# Antibody replacements against Arabidopsis At5g54830

The target is the cytochrome b561, DM13 and DOMON domain-containing protein At5g54830 of Arabidopsis thaliana.

Target sequence: SSLIGHESEFKMLQHQLRGVFTVVDDCSFRVSRFDMLSGSEVHWWGAMSSDFDNMTNDGFVISDQKLNQTFKNSSFIVRLLGNVTWDKLGVVSVWDLPTASDFGHVLLS

Starting antibody Fv, each chain numbered sequentially: VH: QVQLQQSGPRLVRPSQTLSLTCAISGDSVSSNSAAWSWIRQSPSRGLEWLGYTYYRSKWYNDYAVSVKSRITVNPDTSRNQFTLQLNSVTPEDTALYYCARGRYYWGFDYWGQGTLVTVSS VL: QSALTQPASVSGSPGQSITISCTGTSSDVGGYNYVSWYQQHPDKAPKVLLYYVSNRPSGVSSRFSGSKSGNTASLTISGLQAEDQADYHCSSYTSSSTLVFGGGTKLTVL

All structures here are computer models, and all binding effects are predicted from them rather than measured.

## VH Y52→R/R101→K and VL Y32→W

What happens to binding in the variant with VH Y52→R/R101→K and VL Y32→W? It is predicted to stay just as poor. Neither the start nor this variant, with its added charge in CDR-H2 and larger ring in CDR-L1, docks reliably enough to compare contacts. The start remains the working design.

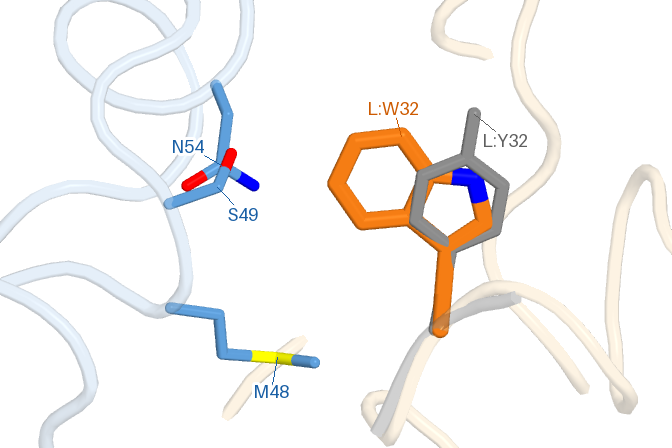
VL Y32→W near target M48, S49 and N54, with the old binder overlaid on the new pose (old side chain gray, new orange, target blue). Each close-up shows one of several predicted models, with close polar atoms joined by dashes; only those that persist from model to model count as bonds in the text.

## VH G107→A and VL G31→S

True or false: VH G107→A with VL G31→S strengthens binding. True, predicted binding improves greatly, and the antibody now settles on a defined site. VH A107 in CDR-H3 makes no consistent contact, while VL S31 in CDR-L1 only grazes target Q16 and L37. Replacing flexible glycines may steady the loops, though neither replacement can be credited alone. Both enter the working design.

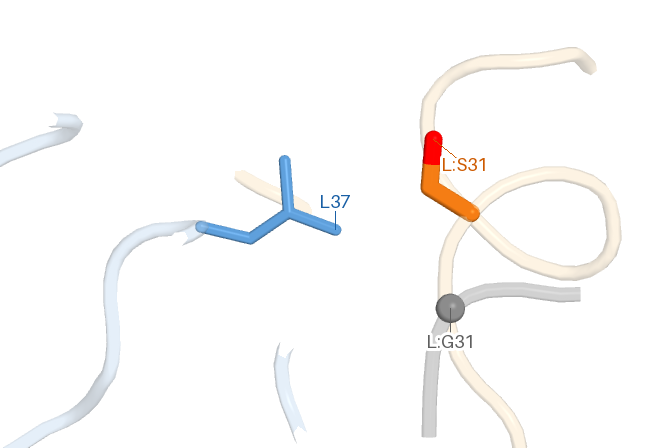
VL G31→S beside target L37.

## VH W106→N

Could you say whether VH W106→N is a favourable change? No, it is predicted to be highly unfavourable. The CDR-H3 tryptophan rests against target T99, and with asparagine the model cannot place the antibody reliably. A small amide probably cannot replace the ring's broad packing surface. VH W106 stays.

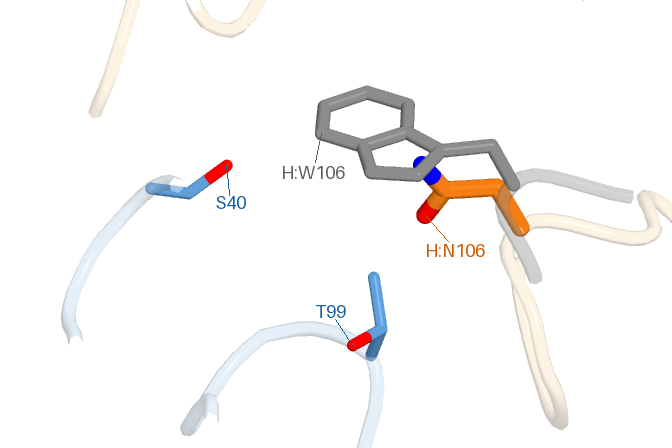
VH W106→N with target S40 and T99.

## VH R103→T/Y104→R

What happens to binding in the VH R103→T/Y104→R variant? It is predicted to go up. VH 103 skims target T99 before and after. VH Y104 packs against target F52, whereas arginine lies against both F52 and T99, hydrogen-bonds to the A100 backbone, and bonds through its own backbone to S101. Elsewhere, VL S97 gains packing with target S40, and VH Y105 leaves target Q14.

Arginine's long stem and polar tip plausibly suit this mixed surface, although it is not tested alone. Both replacements are kept.

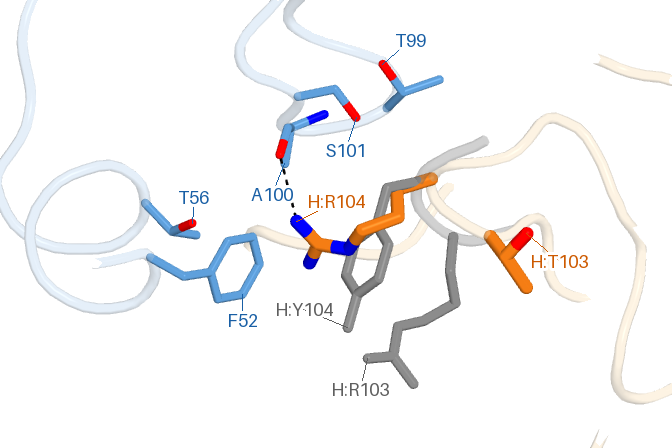
VH R103→T/Y104→R with target F52, T56, T99, A100 and S101.

## VH A35→V/Y105→H and VL S31→N/S97→Q

True or false: VH A35→V/Y105→H with VL S31→N/S97→Q strengthens binding. False; modelled binding gets weaker. VH V35 presses closer to target P98 as VH Y52 loses that contact. VL Q97 gives up serine's contacts with target G39 and S40, while VL Y93 engages G39. VH 105 and VL 31 stay peripheral.

Hydrogen bonds also vanish between the VH R104 backbone and target S101, and between the VL S95 backbone and target S38. These losses may contribute, but no single replacement can be blamed. None is kept.

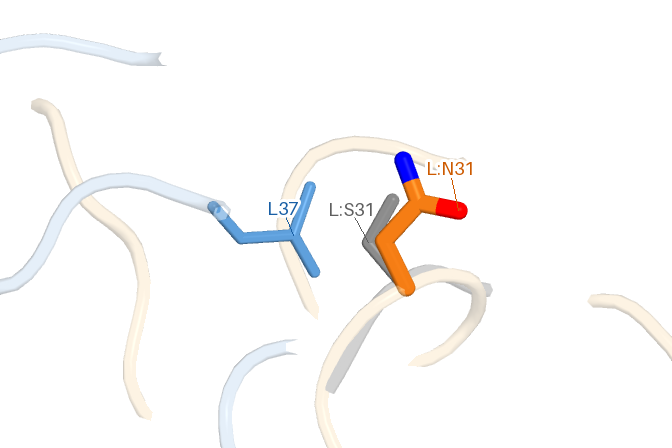
VL S31→N beside target L37.

## VH S33→T and VL S31→D

Is VH S33→T with VL S31→D a favourable change? It is predicted to be neutral. Threonine's extra methyl group comes with a shift in CDR-H1, from brushing target A100 to packing against F52. VL D31, despite its charge, grazes target Q16 and L37 as serine does. The working design is unchanged.

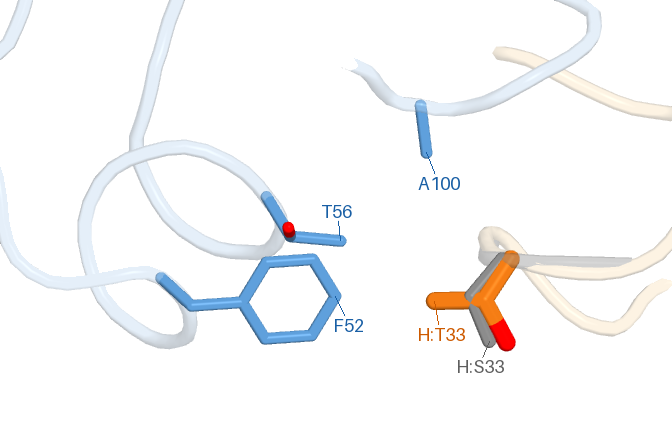
VH S33→T with target F52, T56 and A100.

## VH S31→R/A35→V

What happens to binding with VH S31→R/A35→V? It is expected to drop slightly. VH 31 makes no lasting contact either way. VH V35 and R56 now pack against target P98, while VH Y52 lets go. Hydrogen bonds from VH N32 to target N57 and from the VH R104 backbone to target S101 disappear, perhaps outweighing the new packing. The variant is set aside.

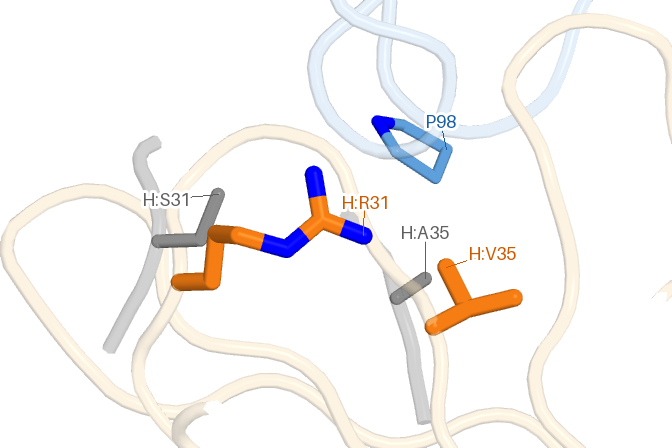
VH S31→R/A35→V with target P98.

## VL S31→M

True or false: VL S31→M strengthens binding. False; predicted binding gets much weaker. Serine only brushes target Q16 and L37, yet methionine leaves no dependable docking. Such faint contacts do not explain the loss, though a long hydrophobic side chain may disturb CDR-L1. Serine stays.

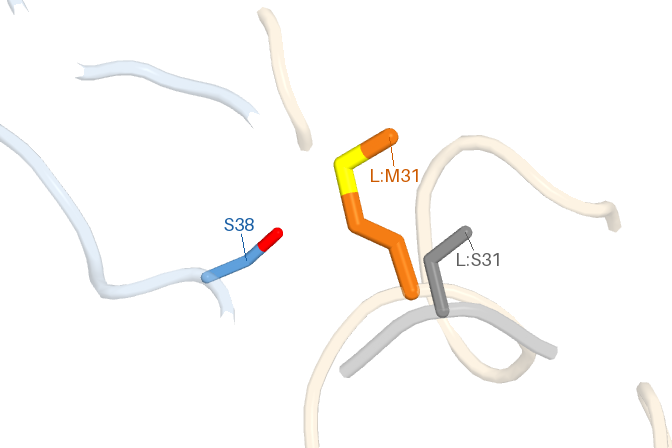
VL S31→M near target S38, with the old binder overlaid on the new pose.

## VH T103→R/R104→H and VL S97→N

Would VH T103→R/R104→H with VL S97→N be favourable? No, it is computed to be strongly unfavourable, with no convincing placement. In the working design, VH T103 skims target T99, VH R104 engages target F52 and T99 through S101, and VL S97 holds target G39 and S40. An earlier working design docks with VH R103, so suspicion falls more on the other replacements, particularly histidine's shorter reach. None is carried forward.

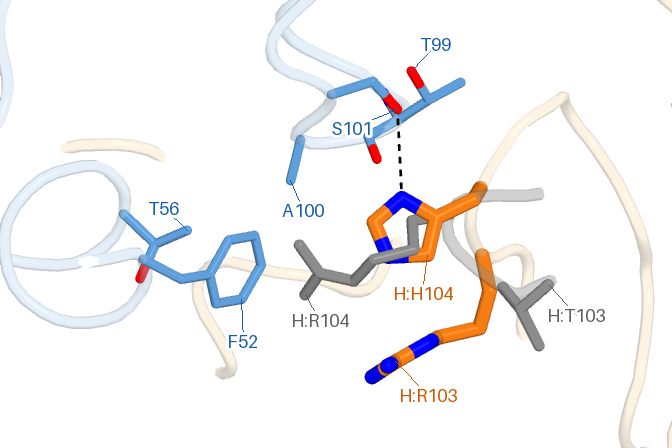
VH T103→R/R104→H with target F52, T56, T99, A100 and S101.

## VH S33→T/Y105→H and VL R56→Q

What does VH S33→T/Y105→H with VL R56→Q do to binding? It is predicted to rise slightly. VH T33 lightly touches target T56 as well as A100. VH 105 and VL 56, in CDR-L2, have no consistent contact before or after. VL Y93 gains packing and a hydrogen bond at the target G39 backbone, so the benefit may be indirect. All three join the working design.

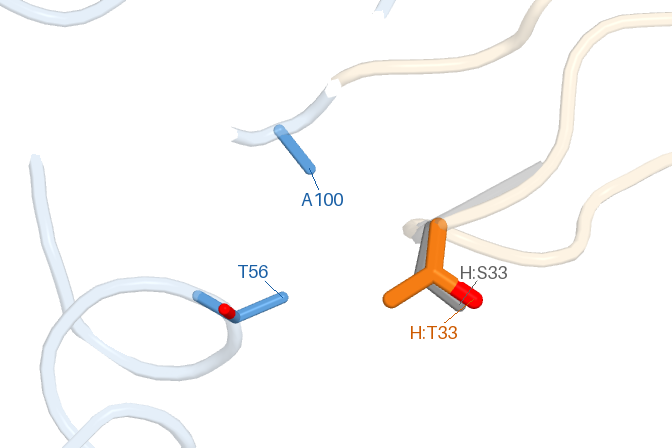
VH S33→T with target T56 and A100.

## VH Y54→I/R56→V/R104→N and VL S31→L

True or false: VH Y54→I/R56→V/R104→N with VL S31→L strengthens binding. False; computed binding falls sharply, and reliable docking is lost. Beforehand, VH Y54 and R56 in CDR-H2 cover target L97 and P98, with the arginine bonding to their backbone. VH R104, in this model, bonds to target T56 and rests against T99.

Valine's side chain cannot form hydrogen bonds, asparagine lacks arginine's reach, and leucine makes VL 31 hydrophobic, as methionine does. Any of these could matter. The working design stands.

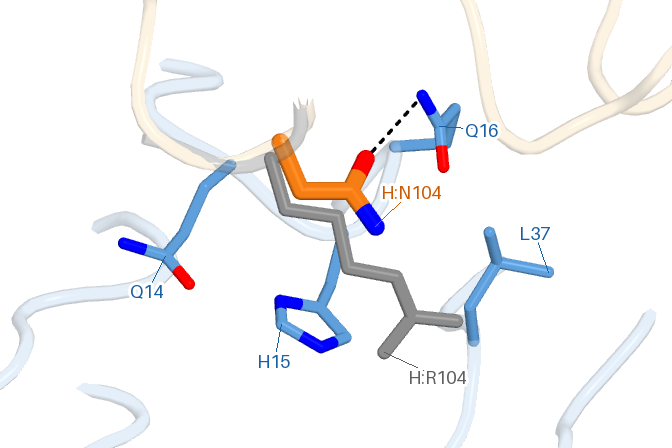
VH R104→N with target Q14, H15, Q16 and L37, the old binder overlaid on the new pose.

## VH S31→R/A35→V/S37→N/S57→N and VL S31→N

Could you say whether VH S31→R/A35→V/S37→N/S57→N with VL S31→N is favourable? Yes, slightly, according to the prediction. VH V35 and R56 again pack against target P98 as VH Y52 withdraws, and VH R104 gains a hydrogen bond to the target T99 backbone. VH 31, 37 and 57 make no steady contact, and VL 31 still grazes target Q16 and L37.

VH S31→R/A35→V is slightly harmful in an earlier working design, so its effect may depend on its neighbours or be offset by them. All five are kept.

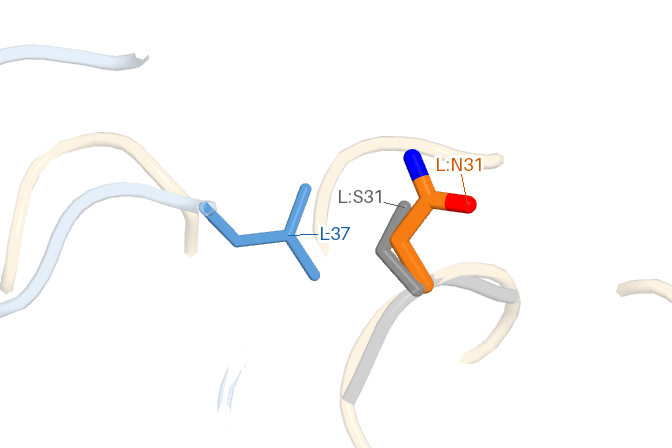
VL S31→N next to target L37.

## VL S97→Q

What happens to binding in the VL S97→Q variant? It is expected to stay about the same. This CDR-L3 serine bonds to the target G39 backbone and packs against S40, while glutamine holds neither. VL Y93 also loses contacts there, and VH R56 stops packing against target P98. The contacts do not explain why this costs so little. Serine is retained.

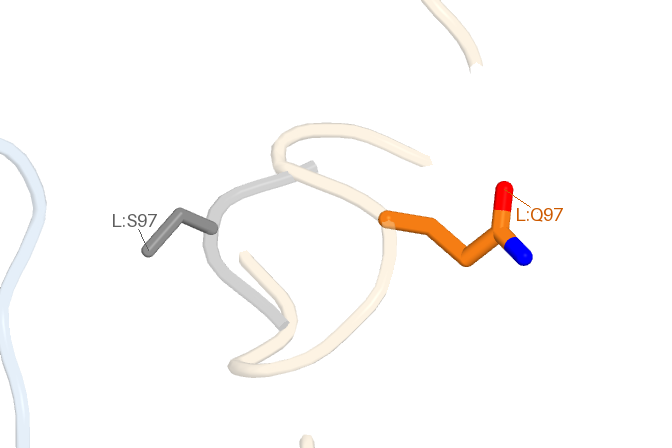
VL S97→Q, with the old binder overlaid on the new pose and no target residue near enough to draw.

## VH R56→Y and VL Y34→H/S97→H

True or false: VH R56→Y with VL Y34→H/S97→H strengthens binding. False; predicted binding is far weaker, and the docking becomes uncertain. VH R56 normally bonds to the backbone of target L97 and P98, VL Y34 to target Q14 and H15, and VL S97 to target G39. Since VL 97 tolerates glutamine, the first two losses seem likelier causes, although histidine there could also fit poorly. None is kept.

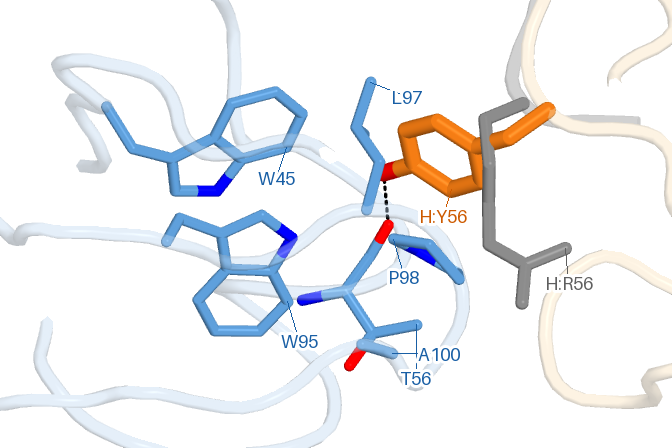
VH R56→Y with target W45, T56, W95, L97, P98 and A100.

## What does this target want from a binder?

The best design carries VH S31→R/S33→T/A35→V/S37→N/S57→N/R103→T/Y104→R/Y105→H/G107→A and VL G31→N/R56→Q. It has a confidently modelled interface and is predicted to bind far better than the start.

Final sequence: VH: QVQLQQSGPRLVRPSQTLSLTCAISGDSVSRNTAVWNWIRQSPSRGLEWLGYTYYRNKWYNDYAVSVKSRITVNPDTSRNQFTLQLNSVTPEDTALYYCARGTRHWAFDYWGQGTLVTVSS VL: QSALTQPASVSGSPGQSITISCTGTSSDVGNYNYVSWYQQHPDKAPKVLLYYVSNQPSGVSSRFSGSKSGNTASLTISGLQAEDQADYHCSSYTSSSTLVFGGGTKLTVL

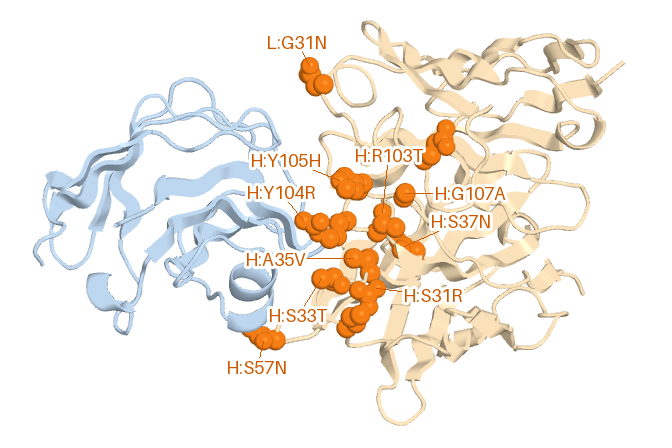
The final complex, with the target pale blue, the binder pale orange and side chains that differ from the start as orange spheres.

The predictions favour aromatic packing and arginines that reach the target backbone from L97 to A100. VH V35, Y54, R56 and Y60 gather around target L97 and P98, and VH W106 spans target S40, P98 and T99. VH R104 links target F52 with T99 through S101, while VH T33 and N32 meet target F52 and N57, respectively.

On VL, the models favour tyrosines that both pack and hydrogen-bond: Y32 at target H15, L37 and S38, Y34 at target Q14 and H15, and Y93 at target G39 and S40. VL S95 and S97 add hydrogen bonds, though that of S97 appears dispensable. VH A107 paired with a small polar residue at VL 31 is also favoured, despite little direct contact.

The predictions argue against trading VH W106 for a small polar residue or placing a long hydrophobic one at VL 31. Less certainly, because these are only tested in combination, they favour leaving VH Y54, R56 and R104 and VL Y34 in place.